# Shaping a nanobody against a RusA family endonuclease

The target is a RusA family crossover junction endodeoxyribonuclease from Erysipelotrichaceae, possibly one domain of the full protein. The site centers on a β-strand, with neighboring strands, loops and helices around it.

Target sequence: MIPPTTTAQQKKVNFKTKTIYTNSSAVDARNKYRAHLAAHVPNKPIDGPITLSIIWGFPAGKHKNGEPCTNKPDLDNANKMLQDVMQELGFFKDDKNIVQLNLCKIWTWHPGVMIEIKKVGEE

Starting nanobody: EVQLVESGGGLVQPGGSLRLSCAASGRTSSIFAMAWFRQAPGQEREFVAGILWDAGYTLYADSVRGRFTNSRDNSKNTLYLQMNSLRAEDTAVYYCAASTSGIVLFNSGTSNYDYWGQGTLVTVSS

Modelled complex:
Amino acid sequence: MIPPTTTAQQKKVNFKTKTIYTNSSAVDARNKYRAHLAAHVPNKPIDGPITLSIIWGFPAGKHKNGEPCTNKPDLDNANKMLQDVMQELGFFKDDKNIVQLNLCKIWTWHPGVMIEIKKVGEE
Amino acid sequence: EVQLVESGGGLVQPGGSLRLSCAASGRTSSIFAMAWFRQAPGQEREFVAGILWDAGYTLYADSVRGRFTNSRDNSKNTLYLQMNSLRAEDTAVYYCAASTSGIVLFNSGTSNYDYWGQGTLVTVSS
């Protein structure tokens, strides 16, 4: 899948009508994550301290495969959306238990998201 | 469809080395990630090592970190597992797995992988 570039912080304001609109592309981005993750939800949420590692692979276009991606979205914003969806679906009990967070984004010929959840203290 | 065939298993003494191969064929351009799993008698399959196919990013189970090396040869569509300093507890059937999904969770179980090889037996015994 091509990872979404929209983040949860994108809201729009129509200054003429003074109304606030939720960005529909943010709703679409969350739904895309839900659709791809739903089949992988564990029977029980992981409880206790975890390390979470995520790599976003965006379509390289003219960029070299594996080259660091410096385009939007910002890693912290992209992670907030994906991590919220993962908790919502039941991958882990509580996001406070994430004691180490490793994030990376790259240009790639096969766009997608690679995720590792590891329970801390497993030898 | 993707087909996976493992080879390189055998009998080895403790402290020895083996190199496993996993040859991929079919629609190999659809492979997003590959992994090695192992299953000892009476146990569930456990994750050993994984690789993000294009970028070459690799992950290892704690039990094998520093002893096993995952690598790939794109020209042959082949994944390798170099296993050094082998121990009796490494005795298992080793399986190669591939994911064509755009999301993969390497170590959260076998349901993340669409295609599997038939396995190759590694026995570590004195």

All structures and changes in binding described here come from computation, and none has been checked by experiment. Numbering is sequential along each chain, without an antibody scheme. Each round makes replacements in the reference, the best nanobody so far.

Initially, the nanobody's CDR3 loop pairs its backbone with target V113 and I115. CDR2 touches target I55, M114 and H110, and CDR1 also reaches H110.

## CDR2 and the CDR3 strand

Round 1. What does L52F+F106L+G109P do?

Result: It ranks better and becomes the reference. In CDR2, L52 packs only against target M114, whereas F52 also reaches target I55, G57 and I106. In CDR3, L106 preserves the contacts with target M114 and I115, and P109 makes no lasting contact. The ring's wider coverage may explain the gain, but no replacement is isolated.

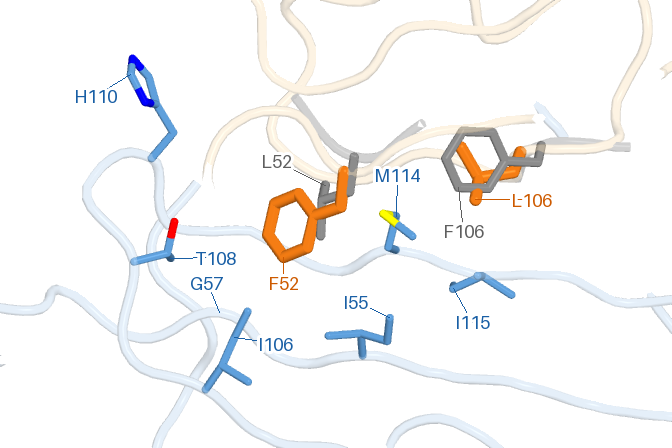
L52F+F106L near target I55, G57 and M114, with old side chains gray, new ones orange and target residues blue. Throughout, dashed lines are the polar contacts of just the one model drawn; the description keeps to bonds found in a majority of the models.

Round 2. How does I51L+G102S+N107T fare?

Result: It ranks far worse, with no reliable binding arrangement. In the reference, I51 only grazes the target, G102 pairs with the backbone of target V113, and N107 hydrogen-bonds to that of I117. Serine may crowd the glycine's position, or threonine may miss the bond.

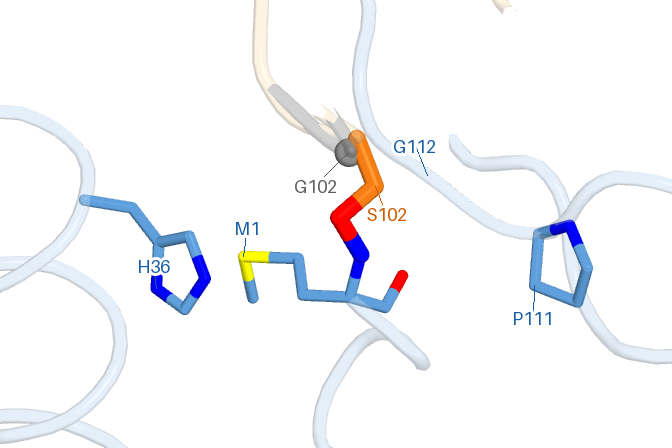
G102S beside target M1, H36, P111 and G112.

Round 3. What follows from L59F+L105K+L106A?

Result: It is predicted to bind far worse, and its placement is uncertain. Reference L59 rests on target E116, L105 on target H40, F91 and I115, and L106 on target M114. Lysine would bring charge into a largely nonpolar patch, while alanine would cover less surface.

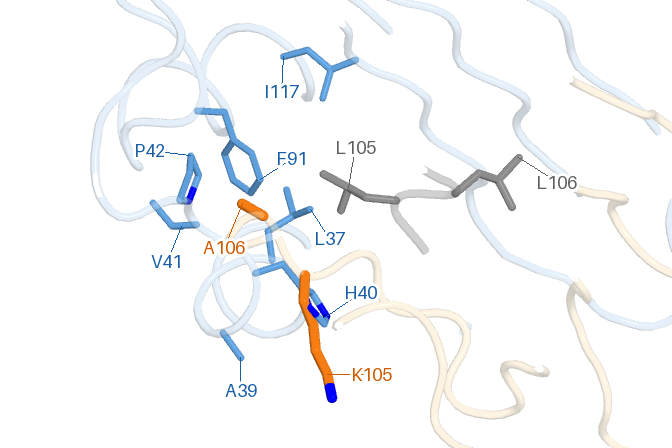
L105K+L106A laid onto the earlier pose, near target L37, H40 and F91.

Round 4. What is the effect of I31V+V104E+L106I?

Result: The combination is predicted to be strongly deleterious, yielding no dependable complex. Reference I31 in CDR1 hardly meets the target, but V104 pairs with target V113 and I115 and, like L106, lies against M114. Glutamate is plausibly a poor fit there, being charged and less inclined to form a strand.

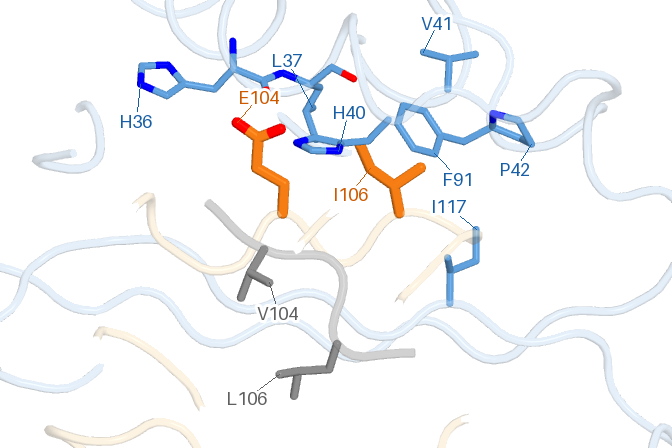
V104E+L106I laid onto the earlier pose, with target H36, L37, H40 and F91.

Round 5. And L106I alone?

Result: It is expected to enhance affinity greatly and becomes the reference. The nanobody's I106 keeps its contact with target M114 and its backbone pairing with I115, and adds packing on E116. Isoleucine branches at the β-carbon, which probably suits this strand. Round 4's loss therefore points to its other replacements.

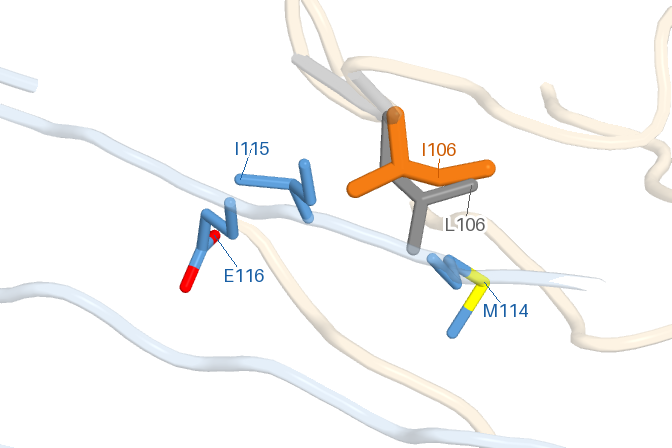
L106I beside target M114, I115 and E116.

## The flanks of the paired strand

Round 6. What does N107R do in CDR3?

Result: It ranks worse. Arginine forms a salt bridge with target E116, but loses asparagine's hydrogen bond to the I117 backbone and approaches positively charged target K118. The new ion pair apparently does not cover those costs.

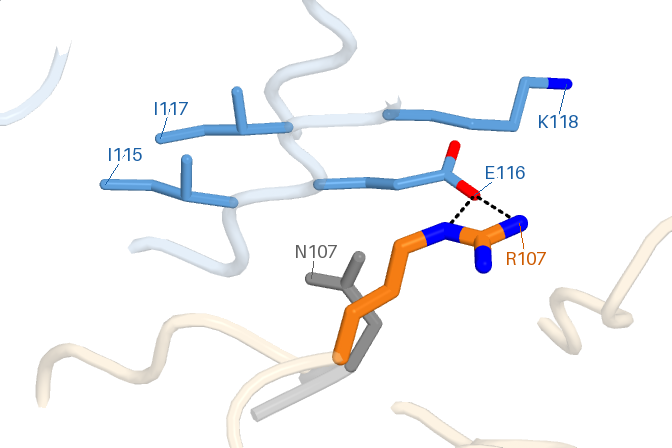
N107R among target E116, I117 and K118.

Round 7. How does F52Y+A55T+L105I compare?

Result: It is predicted to be beneficial and is carried forward as the reference. Y52 still covers target I55, G57 and M114, and gains hydrogen bonds to the backbone of H110 and G112, as a hydroxyl allows. T55 packs on target G66 and I106, which alanine only brushes. I105 contacts target F91, I115 and I117, where the reference leucine holds only F91. Hydrogen bonds also shift around target H110, and any of these changes could contribute.

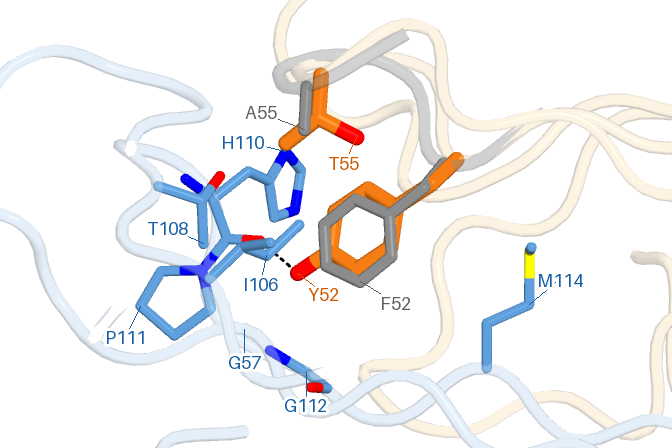
F52Y+A55T near target I106, H110, G112 and M114.

Round 8. What happens with I106L?

Result: It is expected to reduce affinity. Leucine keeps the backbone pairing but loses target E116, and neighboring I105 loses target I117. This agrees with round 5: side chains of equal size can differ by their branching.

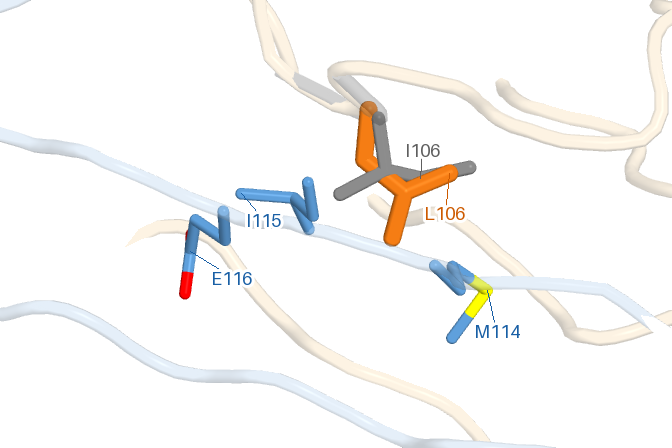
I106L beside target M114, I115 and E116.

Round 9. Where does Y52L+I105L+N107R rank?

Result: It ranks worse. L52 retains only target M114, giving up tyrosine's hydrogen bonds, and T55 loses its packing. L105 trades target I117 for H40. R107 again gains the salt bridge to target E116 and loses the I117 bond, although it reaches the E123 backbone. Several losses could share the blame.

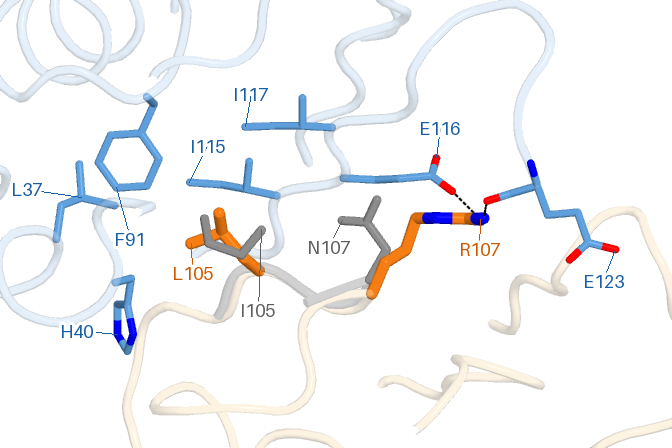
I105L+N107R near target H40, F91, E116 and I117.

Round 10. What about T55A+I105L+I106L?

Result: This variant is predicted to bind worse. Alanine loosens the contact with target G66 and I106, L105 exchanges target I115 and I117 for H40, and L106 loses target E116. Given round 8, I106L probably accounts for at least part of the decline.

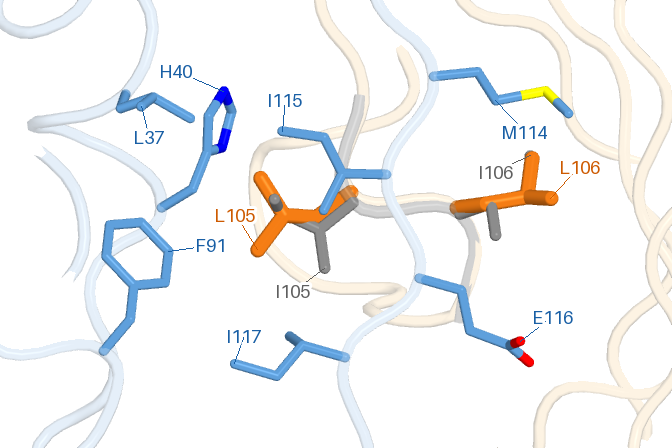
I105L+I106L near target H40, F91 and M114 through I117.

Round 11. How does N107M fare?

Result: It is predicted to be deleterious. Methionine packs on target E116 and I117, but cannot donate asparagine's side-chain hydrogen bond. Since both arginine and methionine lose the bond to I117 and rank lower, that bond seems worth more than what either adds.

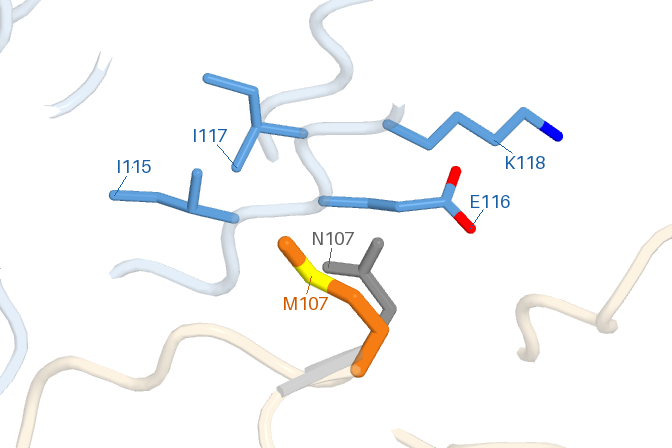
N107M beside target E116, I117 and K118.

## Across the three loops

Round 12. What does S101R+I105Y+S111I do in CDR3?

Result: It ranks far worse and has no trustworthy modelled placement. Reference S101 skims target H40, S111 hydrogen-bonds to it through its backbone, and I105 sits against target F91, I115 and I117. Tyrosine may be too bulky there, though all three side chains grow.

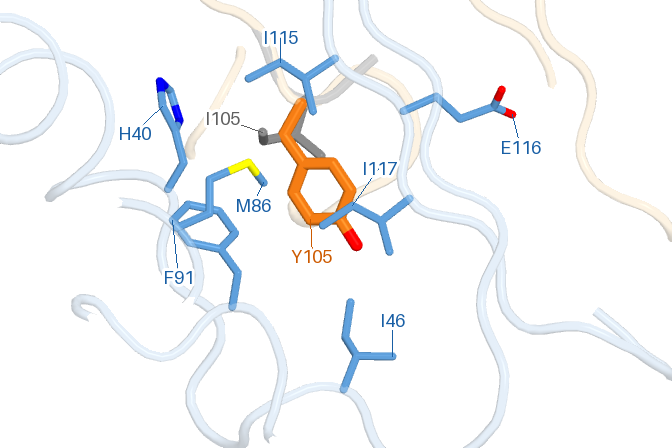
I105Y near target H40, M86, F91 and I117.

Round 13. What comes of S30Y+T55S+I106F?

Result: It is expected to reduce affinity sharply. Y30 in CDR1 finds no stable contact, where serine grazes target H110. S55 loses threonine's packing on target G66 and I106, and F106 keeps the backbone pairing but loses target E116. These losses again hint at a preference for β-branching, without fully explaining so large a drop.

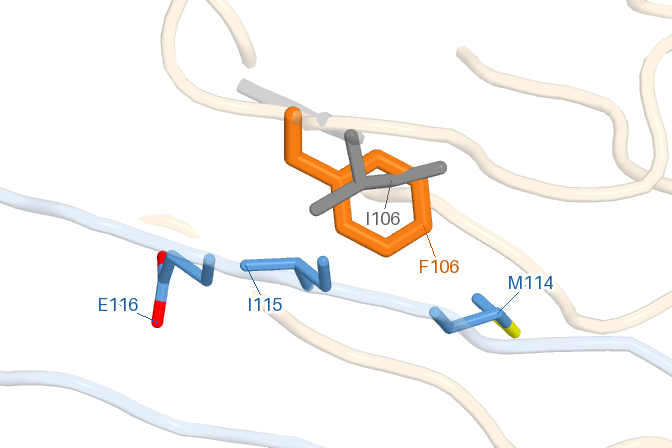
I106F beside target M114, I115 and E116.

Round 14. How does S29T+Y57F+V104F compare?

Result: It is far inferior by the score. T29 remains marginal at target H110, and F57 rests on target I55 just as tyrosine does. F104 keeps its backbone bonds but loses target M114, while Y52 and I105 each lose a partner. The ring at 104 is the likeliest cause, perhaps disturbing the surrounding fit.

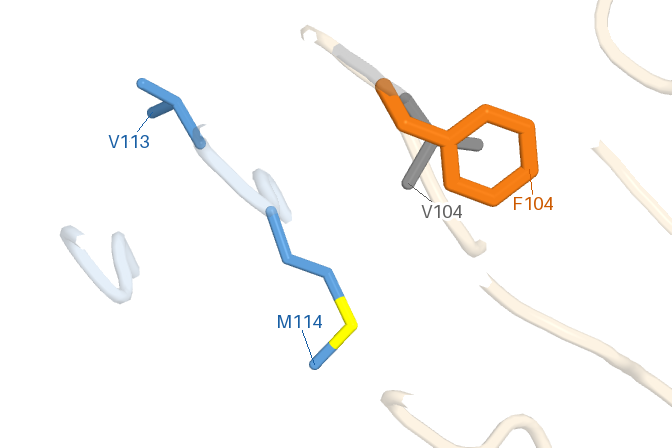
V104F beside target V113 and M114.

Round 15. What is the effect of S30Y+G102L+I106S?

Result: It is predicted to bind far worse, with no convincing arrangement on the target. Position 30 is peripheral, but leucine may obstruct G102's close approach to target V113. Serine would also remove much of the nonpolar surface lying against target M114 and E116.

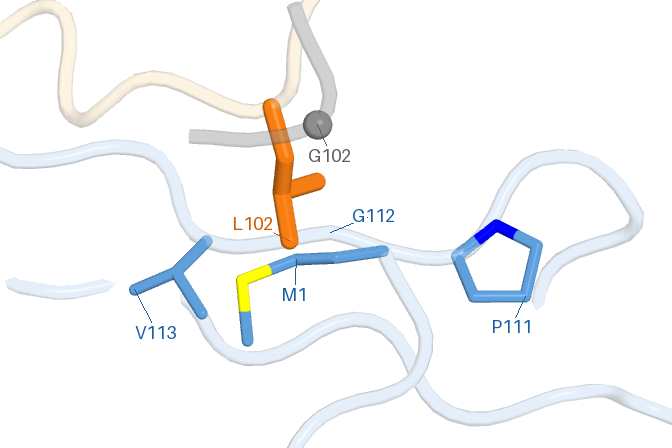
G102L laid onto the earlier pose, near target M1, G112 and V113.

Round 16. What follows from D54H+I103W+I105W?

Result: It ranks far worse, and the modelled complex is unreliable. Reference D54 in CDR2 hydrogen-bonds to target N65, T108 and W109, a network histidine may not reproduce. I103 nestles among target M1, H36, L37, V113 and I115, and I105 lies against F91. Tryptophans could overfill both spaces.

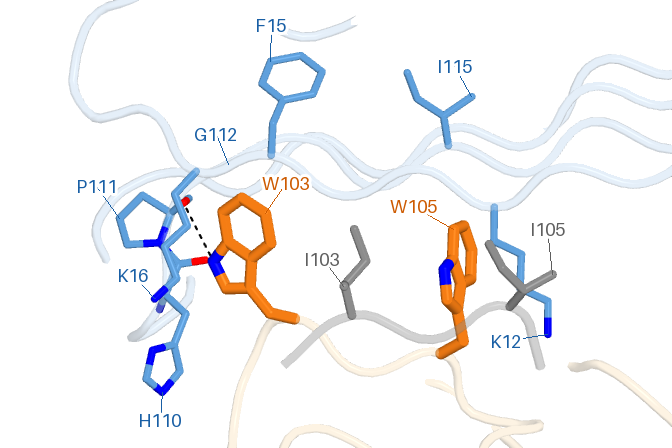
I103W+I105W with target K12, F15, H110 and I115.

Round 17. How does Y57W+I103M+I106R fare?

Result: It is predicted to be strongly deleterious, leaving the binding geometry unresolved. Tryptophan enlarges the ring on target I55, methionine makes the side chain at 103 more flexible, and arginine puts charge beside target M114. Their effects cannot be separated.

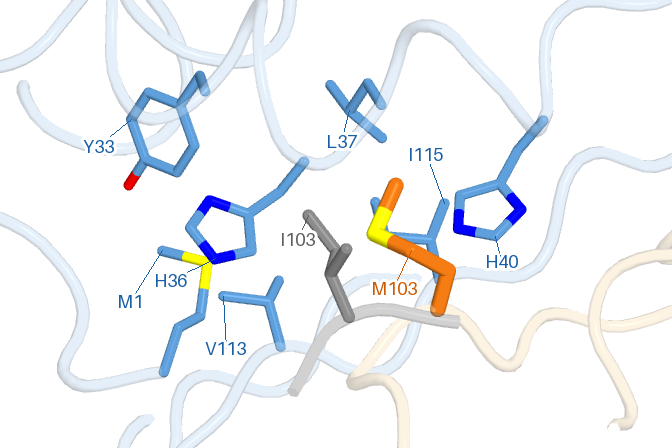
I103M laid onto the earlier pose, near target M1, H36, L37 and V113.

## The whole interface

The best design comes from round 7 and carries L52Y+A55T+L105I+F106I+G109P. It ranks far better than the start, and its interface is predicted with confidence.

Final nanobody: EVQLVESGGGLVQPGGSLRLSCAASGRTSSIFAMAWFRQAPGQEREFVAGIYWDTGYTLYADSVRGRFTNSRDNSKNTLYLQMNSLRAEDTAVYYCAASTSGIVIINSPTSNYDYWGQGTLVTVSS

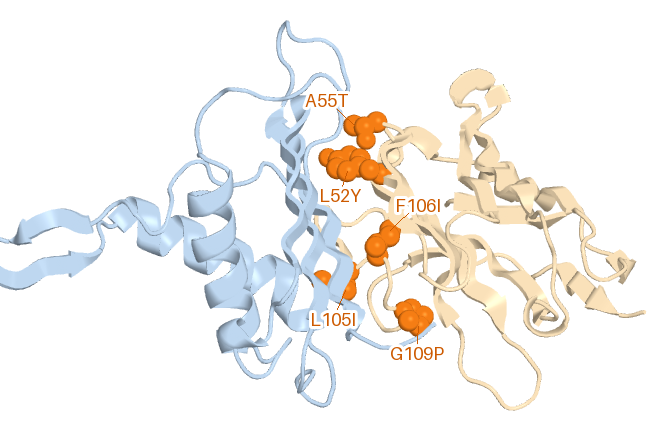
The final complex, with the target pale blue, the nanobody pale orange and side chains that differ from the start as orange spheres.

The predictions favor a CDR3 strand paired with target V113 and I115, with glycine at nanobody position 102 and β-branched, nonpolar residues at 103 through 106. At 107, they favor asparagine bonded to the backbone of target I117. The preferences at 106 and 107 have the firmest support, because they rest on single replacements.

In CDR2, the favored set is tyrosine at 52 for both packing and hydrogen bonding, aspartate at 54 for its polar network, and threonine at 55. The predictions argue against leucine at 106 and against arginine or methionine at 107. On the weaker evidence of combined replacements, they also argue against any side chain at 102, and against charges or large rings at 103 through 106.